Designing a minibinder against nitrate reductase

Target, from Methylobacterium nitrate reductase: MAFVTLKDWRRRLAANAPHSAALKARLTPMLELGPNDCLSVSEISCGDPDCSDIETVVLVMRAGEQSRAVHIFRALREVDDADLAAACAEERQRRSAQLP

Starting binder: DEEDFEDLSEEELLNLIAQLAFLYELLKRSKDPEKRRRIISQFRELFRLIREIVARRPISEPFQPALDYFAEIMREFDEANQ

Structure prediction before any mutation:
């Protein structure tokens, strides 16, 4: 039932790791994250034959807050500076709405 | 090993959690009841897998709020199907 084998999944993650790390390093100061916060940048796609969606999911896990996912509707390697700025603006807006 | 999740790295576990986020976003955009049922089923299976993995190991402090968020989404799915 898995879309890929565990070995293929790990191979994909390893191939994406330099890009993911680069985007994470850029987003961390843009979002003003500290040492107790966590950030993840992952390319996720459907494995289902009738689904062709692909996106970059940014998980923002600030200490003491509910986690949020920001969705960039581009493949990881296609994410540009405008996408990153928009993702940060969306996180700030959603965070403000949740915090009061 | 395809069946051995005990050695997952933190990045691999975060990728599984990101897949939950992807499925939830996909569900919001899906209108077809059969497609929606498949997405919910995939979400439940993945969440159960993640819970089994974290039950076997200490988890980093930032993971717990993410797991709590998706656990609440799971409860919403169960309530909507009641």
């Amino acid at each position: 039932m898995a879309f890929v084998t565990l070995k293929d999944w790990r191979r994909r993650l390893a191939a994406n790791a330099p890009h993911s790390a680069a985007l994470k390093a850029r987003l961390t100061p843009m979002l003003e994250l500290g040492p107790n916060d966590c950030l993840s940048v992952s390319e996720i796609s459907c494995g289902d034959p009738d689904c062709s969606d692909i996106e970059t999911v940014v998980l923002v896990m600030r200490a003491g807050e509910q986690s949020r996912a920001v969705h960039i509707f581009r493949a990881l390697r296609e994410v540009d500076d405008a996408d990153l700025a928009a993702a940060c603006a969306e996180e700030r807006q959603r965070r403000s709405a949740q915090l009061p | 090993d395809e069946e051995d999740f005990e050695d997952l790295s933190e990045e691999e576990l975060l990728n599984l959690i990101a897949q939950l986020a992807f499925l939830y976003e996909l569900l919001k955009r899906s209108k077809d009841p059969e497609k929606r049922r498949r997405i919910i089923s995939q979400f439940r299976e993945l969440f159960r897998l993640i819970r089994e993995i974290v039950a076997r190991r200490p988890i980093s402090e930032p993971f717990q709020p993410a797991l709590d968020y998706f656990a609440e989404i799971m409860r919403e799915f169960d309530e909507a199907n009641q």

All structures and binding outcomes here are computed predictions, not measurements.

Problem: Trial 1 changes the binder's glutamate 12 to serine and tyrosine 69 to glutamate. Glu12, in helix 1, touches target Trp9 and Leu13 and forms a salt bridge with Arg10; Tyr69, in helix 3, touches target Gln66. What happens?

Solution: The modelled interface deteriorates, so the starting design remains the incumbent, the best so far. Ser12 keeps only target Trp9, and Glu69 just grazes target Ser67. Reduced packing at either position may be responsible.

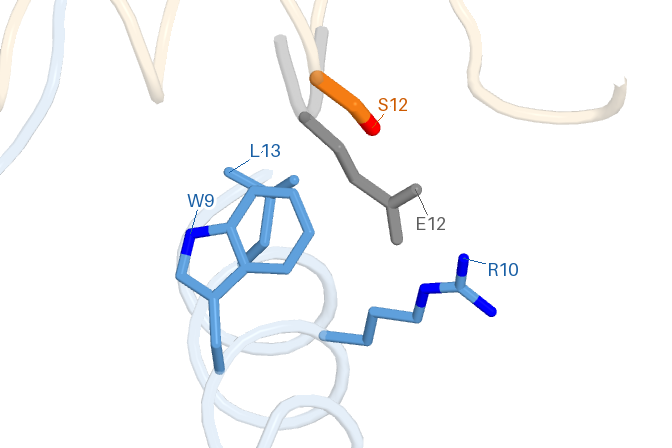
Glutamate 12 to serine beside target Trp9, Arg10 and Leu13, with the old side chain gray, the new orange and the target blue. Throughout, dashed lines are the polar contacts of just the one model drawn; only those that persist from model to model count as bonds in the text.

Problem: Trial 2 changes asparagine 15 to leucine, glutamine 19 to asparagine and leucine 26 to threonine, all in helix 1. Asn15 hydrogen-bonds to target Trp9, while the others touch target Ile44 and Cys51, respectively. How does it fare?

Solution: The modelled interface deteriorates sharply. Leu15 still meets target Trp9 but cannot hydrogen-bond through its side chain, a plausible cost, though Thr26 also loses contact.

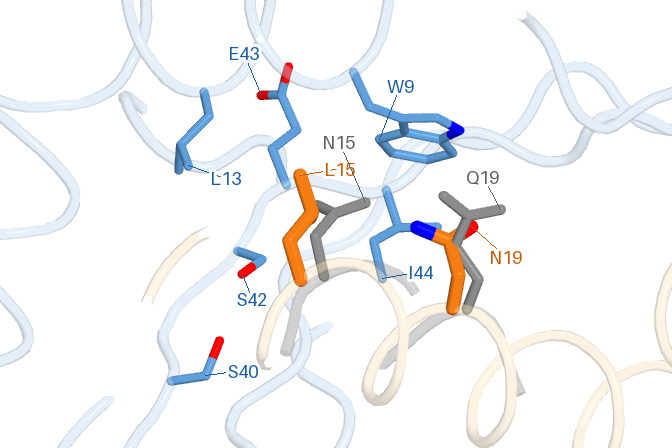
Asparagine 15 to leucine and glutamine 19 to asparagine, near target Trp9 and Ile44.

Problem: Trial 3 changes glutamate 12 to aspartate and asparagine 15 to arginine, both beside target Trp9, plus alanine 66 to valine in helix 3, where the backbone hydrogen-bonds to target Ser67. What follows?

Solution: A large deterioration in the modelled interface. Arg15 finds target Ser20 and the Val41 backbone, but the hydrogen bonds to target Trp9 and Ser67 and the Arg10 salt bridge disappear. The new bonds apparently cannot compensate.

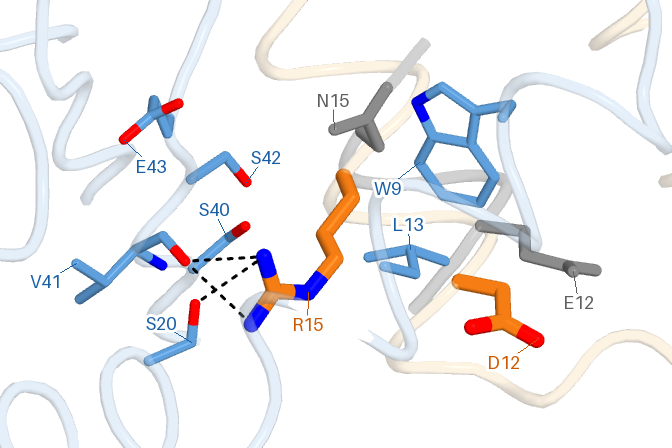
Asparagine 15 to arginine and glutamate 12 to aspartate, near target Trp9, Ser20 and Val41.

Problem: Trial 4 changes asparagine 15 to histidine, glutamate 25 to arginine and proline 65 to glutamine. Asn15 touches target Trp9 and Leu13; Glu25, in helix 1, lies against target His71 and Phe73; Pro65, in helix 3, skims target Glu65 and Ser67. What results?

Solution: The modelled interface improves, making this the incumbent. His15 retains the hydrogen bond to target Trp9, adds one to the Glu43 backbone, and touches Ser42 and Ile44. Arg25 pairs with target Glu55, which glutamate may have repelled. Gln65 hydrogen-bonds to the target's loop backbone at Arg62, Gly64 and Glu65. Any of these could contribute.

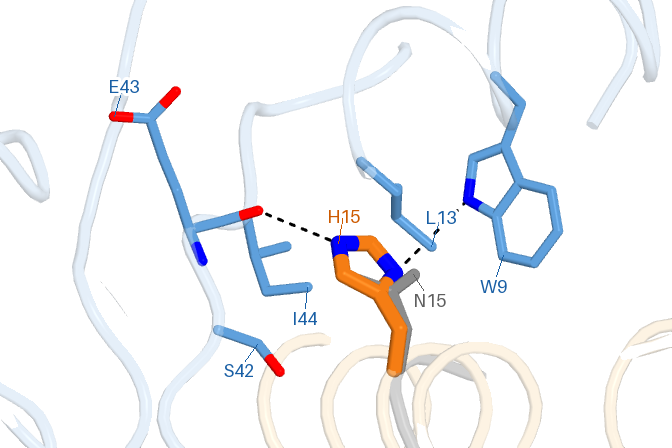
Asparagine 15 to histidine, near target Trp9, Ser42, Glu43 and Ile44.

Problem: Trial 5 changes aspartate 7 to asparagine, in the opening loop, and glutamate 12 to lysine. Both acids form salt bridges with target Arg10. What is the effect?

Solution: The modelled interface holds about level, and the incumbent stays. Asn7 loses contact and Lys12 touches only target Leu13, suggesting those bridges are dispensable.

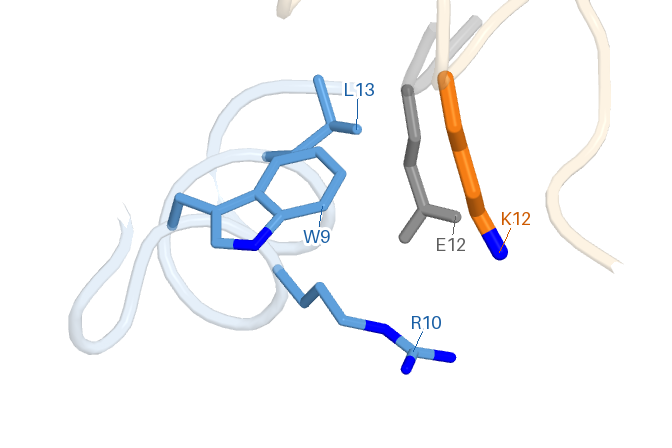
Glutamate 12 to lysine, near target Trp9, Arg10 and Leu13.

Problem: Trial 6 changes aspartate 4 to tryptophan and arginine 25 to valine. Loop residue Asp4 brushes target Leu6 and Arg10, and Arg25 pairs with target Glu55. How does it compare?

Solution: The modelled interface deteriorates greatly. Trp4 meets target Leu6 while binder Phe5 loses it, and Val25 retains only target His71. Losing charge and reach at position 25 is a likely cause.

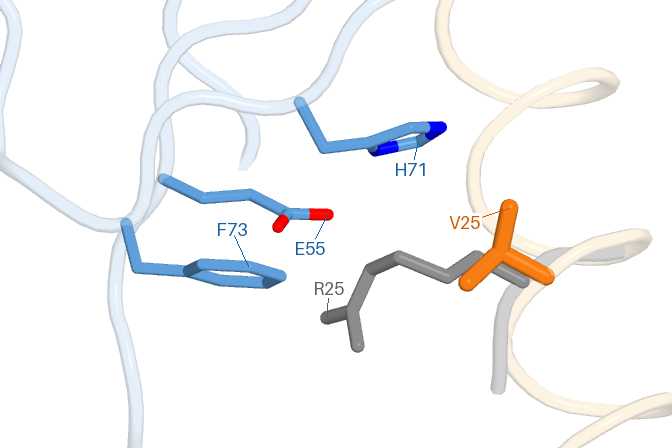
Arginine 25 to valine, near target Glu55, His71 and Phe73.

Problem: Trial 7 changes leucine 8 to asparagine, leucine 14 to lysine and phenylalanine 22 to leucine. Loop residue Leu8 touches target Arg10. In helix 1, Leu14 meets target Ser40 and Met61, and Phe22 covers target Ile44, Ser45, Cys46 and Glu55. What happens?

Solution: The modelled interface deteriorates severely. The binder cannot be placed reliably, so no contacts are available to explain why.

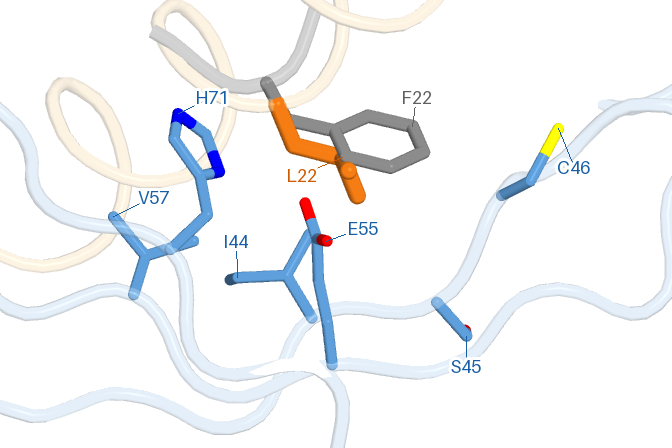
Phenylalanine 22 to leucine, near target Ile44, Cys46 and Glu55.

Problem: Trial 8 combines phenylalanine 22 to leucine, over that same patch, with leucine 46 to phenylalanine, at a helix 2 position lacking stable target contact. What would you expect?

Solution: Again the modelled interface deteriorates steeply. Leu22 keeps target Ile44 and Glu55 but loses Ser45 and Cys46, and Phe46 gains no partner. Leucine may cover this patch less well than a flat ring.

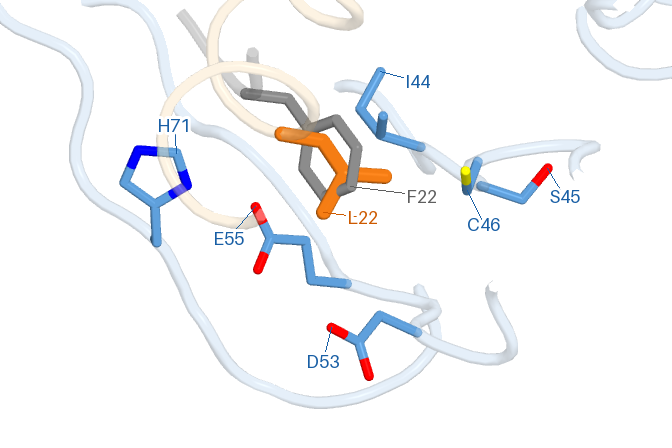
Phenylalanine 22 to leucine, near target Ile44, Ser45 and Cys46.

Problem: Trial 9 changes leucine 8 to alanine, isoleucine 17 to valine in helix 1, and arginine 25 to lysine. The originals contact target Arg10, Leu59 and Glu55, respectively. What follows?

Solution: Little changes in the modelled interface, and the incumbent stands. Ala8 hardly reaches target Arg10, but Val17 keeps target Leu59 and Lys25 preserves the salt bridge. Either positive side chain seems to serve.

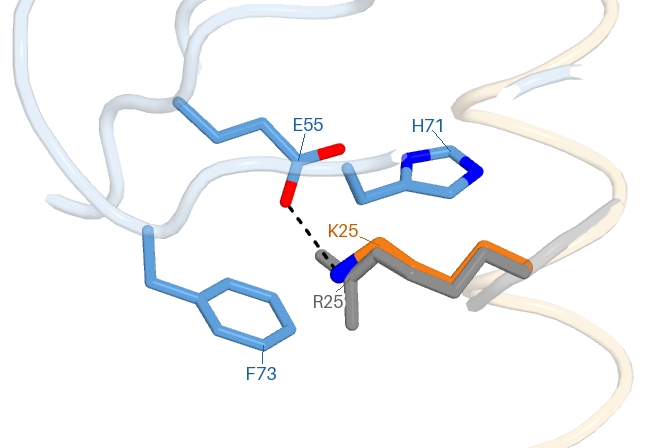
Arginine 25 to lysine, near target Glu55, His71 and Phe73.

Problem: Trial 10 changes phenylalanine 22 to leucine, beside target Ile44 through Cys46, and arginine 38 to phenylalanine, where helix 2 grazes target Asp48. How does it fare?

Solution: The modelled interface deteriorates heavily. Leu22 again loses target Ser45 and Cys46, and Phe38 makes no lasting contact. Leucine's recurrence in poor designs implicates it, although it is never tested alone.

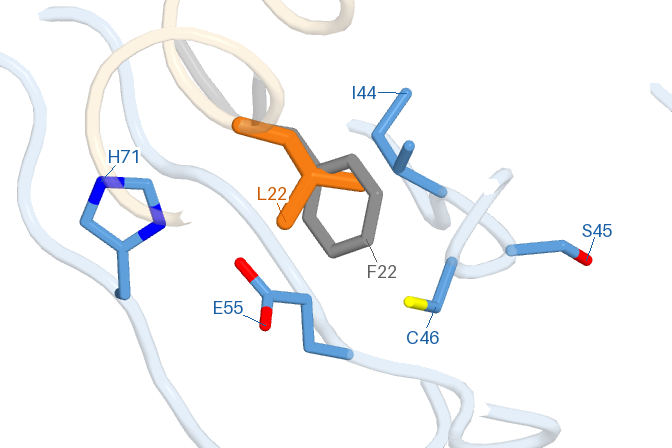
Phenylalanine 22 to leucine, near target Ser45, Cys46 and Glu55.

Problem: Trial 11 changes leucine 14 to phenylalanine and glutamine 42 to arginine. Leu14 rests against target Ser40 and Met61; Gln42, in helix 2, has no regular target partner. What results?

Solution: The modelled interface improves, and both substitutions are carried forward. Phe14 adds target Cys38, while Arg42 lightly contacts target Asp48. Fuller packing against sulfur-containing side chains may help, as may charge attraction.

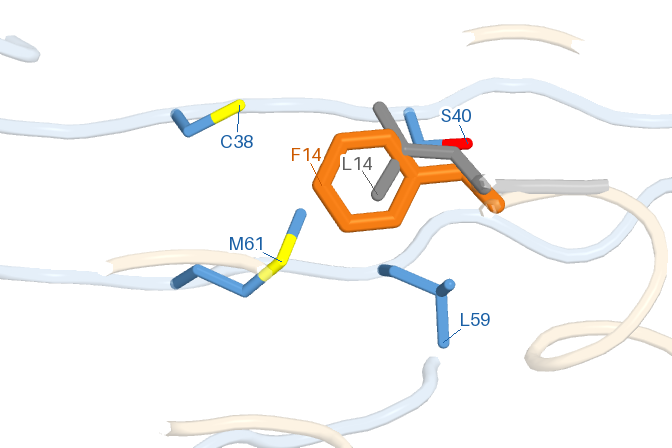
Leucine 14 to phenylalanine, near target Cys38, Ser40 and Met61.

Problem: Trial 12 changes leucine 26 to arginine and tyrosine 69 to tryptophan. Leu26 skims target Asp53, and Tyr69 touches target Gln66. What is the effect?

Solution: An improvement in the modelled interface makes this the incumbent. Arg26 forms a salt bridge with Asp48 in the target's acidic loop, and Trp69 spreads across target Ser67, Arg68, Ala69 and Pro100. Complementary charge, broader packing or both could explain it.

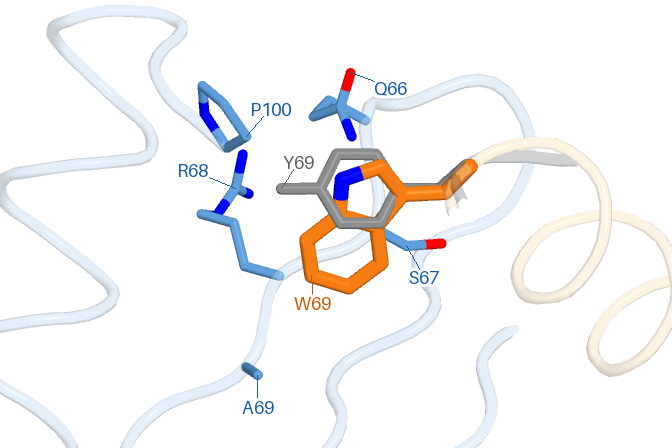
Tyrosine 69 to tryptophan, near target Gln66, Ser67, Arg68, Ala69 and Pro100.

Problem: Trial 13 changes glutamate 3 to aspartate and alanine 21 to methionine. Loop residue Glu3 has no stable target contact; Ala21, in helix 1, lightly meets target Val57, Leu59, Ala69 and His71. What happens?

Solution: The modelled interface deteriorates sharply. Asp3 stays free, and Met21 presses against target Ala69. The contacts give no clear explanation, but methionine may be too bulky here.

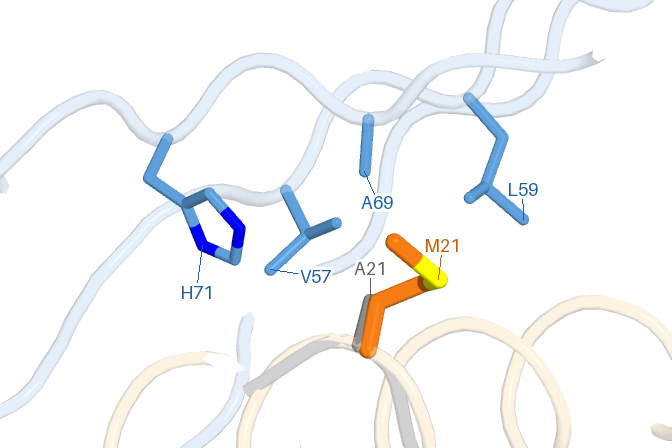
Alanine 21 to methionine, near target Val57, Leu59, Ala69 and His71.

Problem: Trial 14 changes isoleucine 17 to leucine, phenylalanine 22 to serine and glutamate 72 to arginine. Ile17 touches target Leu59, Phe22 covers target Ile44, Cys46 and Glu55, and Glu72, in helix 3, lacks a target partner. How does it compare?

Solution: The modelled interface comes out about even, leaving the incumbent in place. Ser22 hydrogen-bonds to target Glu55, and Arg72 to target Gln66. These bonds may offset the missing ring, looser contact at Leu17 and the loss of binder Arg25's salt bridge.

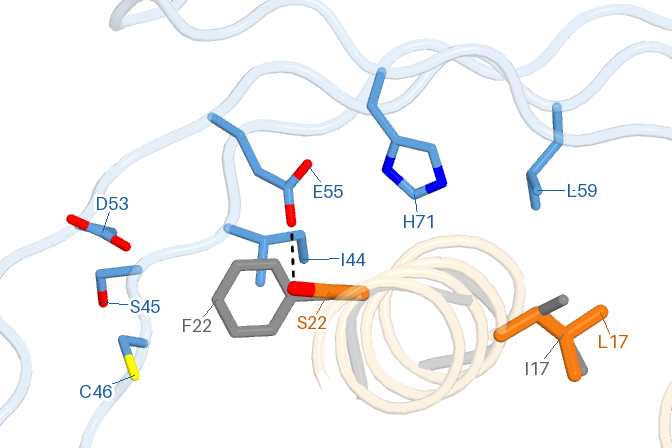
Phenylalanine 22 to serine and isoleucine 17 to leucine, near target Ile44, Glu55 and Leu59.

Problem: Trial 15 changes aspartate 7 to glutamine, histidine 15 to leucine and arginine 25 to tyrosine. The originals make polar links to target Arg10, the Glu43 backbone and Glu55, respectively. What follows?

Solution: The modelled interface deteriorates greatly. All those links vanish, and Leu15 touches only target Trp9. Since replacing Asp7 is tolerated in trial 5, positions 15 and 25 are likelier causes.

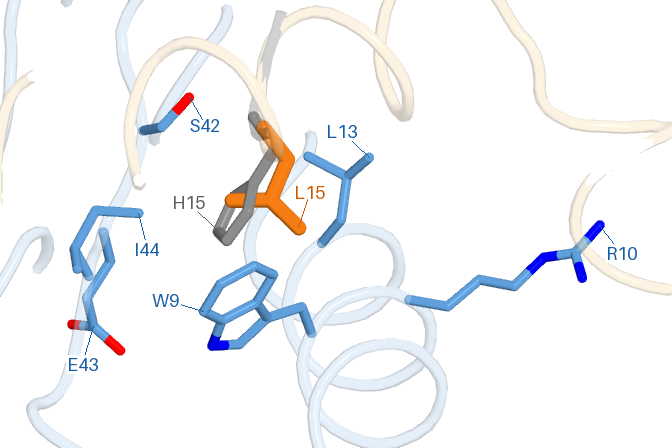
Histidine 15 to leucine, near target Trp9, Ser42, Glu43 and Ile44.

Problem: Trial 16 changes serine 9 to threonine and isoleucine 17 to leucine. Loop residue Ser9 brushes target Arg10, and Ile17 sits against target Leu59. What would you expect?

Solution: With the modelled interface essentially unchanged, the incumbent remains. Thr9 behaves like serine and Leu17 only grazes target Leu59, so close packing there appears optional.

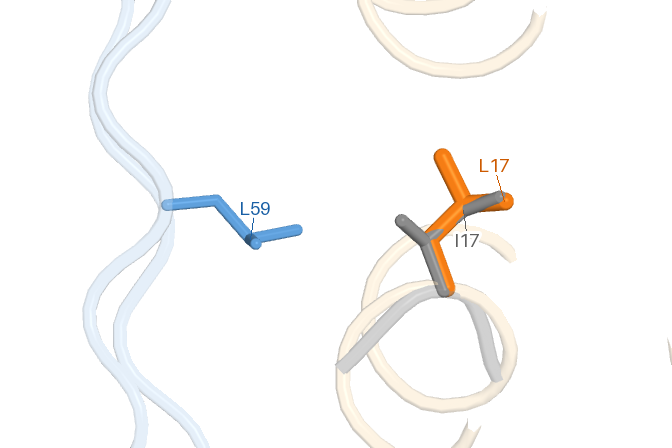
Isoleucine 17 to leucine, near target Leu59.

Problem: Trial 17 changes phenylalanine 22 to serine, beside target Ile44, Cys46 and Glu55, and isoleucine 73 to glutamate, at a helix 3 position without lasting target contact. What results?

Solution: The modelled interface deteriorates. Ser22 again hydrogen-bonds to target Glu55, but Glu73 finds no partner. Serine may only partly replace the ring without binder Arg72, or Glu73 may unsettle the binder itself.

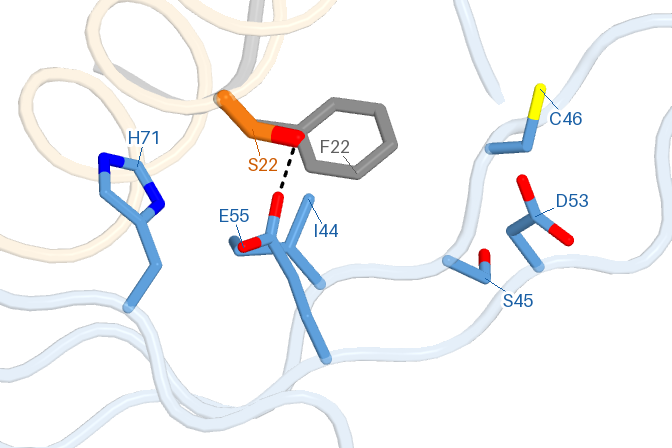
Phenylalanine 22 to serine, near target Ile44, Cys46 and Glu55.

Problem: Trial 18 changes glutamate 3 to asparagine, phenylalanine 22 to tyrosine and tryptophan 69 to glutamine. Glu3 is free, Phe22 covers its usual patch, and Trp69 spans target Ser67 through Ala69 and Pro100. How does it fare?

Solution: The modelled interface holds roughly steady, and the incumbent is kept. Tyr22 preserves the ring's contacts, while Gln69 touches target Gln66 and hydrogen-bonds to the Ser67 backbone, perhaps compensating for lost packing.

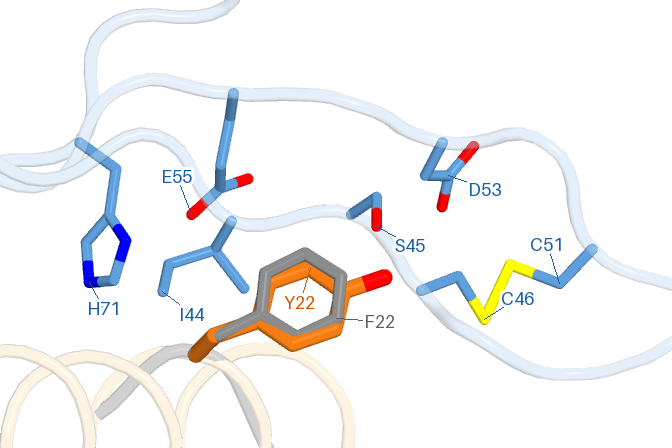
Phenylalanine 22 to tyrosine, near target Ile44, Cys46 and Glu55.

Problem: Trial 19 changes glutamate 11 to alanine, alanine 18 to valine and arginine 25 to tyrosine, all in helix 1. Glu11 skims target Ala17 and Ser20, Ala18 meets target Ile44 and Val57, and Arg25 pairs with target Glu55. What happens?

Solution: The modelled interface deteriorates severely. Ala11 loses contact and Tyr25 lacks the salt bridge. Val18 adds target Ser42 and Leu59, but binder Ile17 loses the latter. Crowding or the missing positive charge may be responsible.

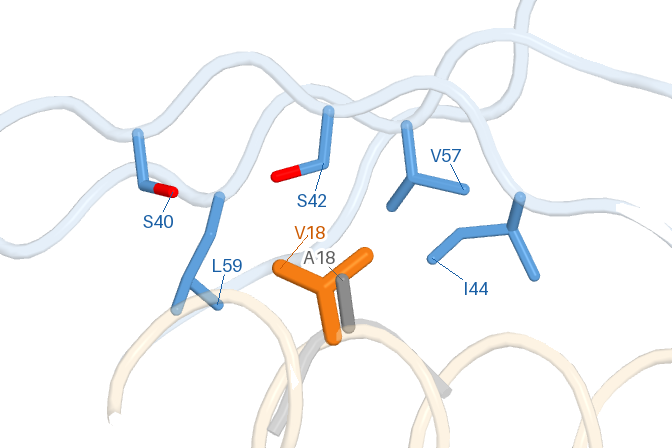
Alanine 18 to valine, near target Ser42, Ile44, Val57 and Leu59.

The best design carries the substitutions of trials 4, 11 and 12. Its interface is confidently predicted and greatly improved over the start.

Final binder: DEEDFEDLSEEELFHLIAQLAFLYRRLKRSKDPEKRRRIISRFRELFRLIREIVARRPISEPFQQALDWFAEIMREFDEANQ

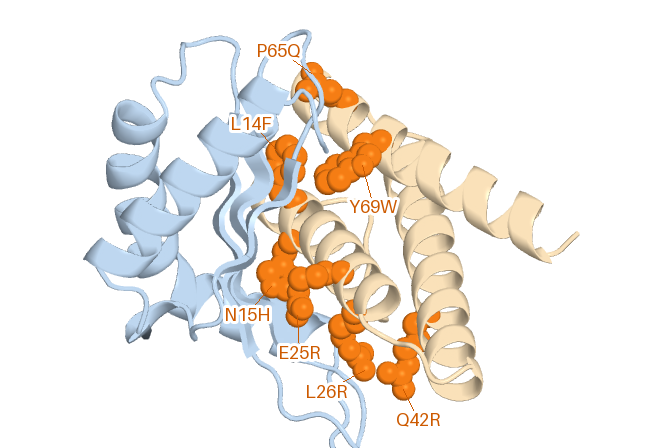
The final complex, with the target pale blue, the binder pale orange and side chains that differ from the start as orange spheres.

The predictions favor a binder whose helix 1 lies across the target's strands, with phenylalanine at 14 against target Cys38 and Met61, hydrogen-bonding histidine at 15 between target Trp9 and Glu43, and phenylalanine or tyrosine at 22 over target Ile44 and Cys46. They favor positive charge toward the target's acids: arginine or lysine at 25 for Glu55, and arginine at 26 and 42 for Asp48. In helix 3, glutamine at 65 and tryptophan or glutamine at 69 suit the target's stretch from Arg62 to Ala69.

Binder positions 7 and 17 appear tolerant. The predictions argue against leucine or arginine at 15, leucine at 22, uncharged residues at 25, and enlarging the alanines at 18 and 21. Because substitutions always come in groups, each of these preferences remains an inference.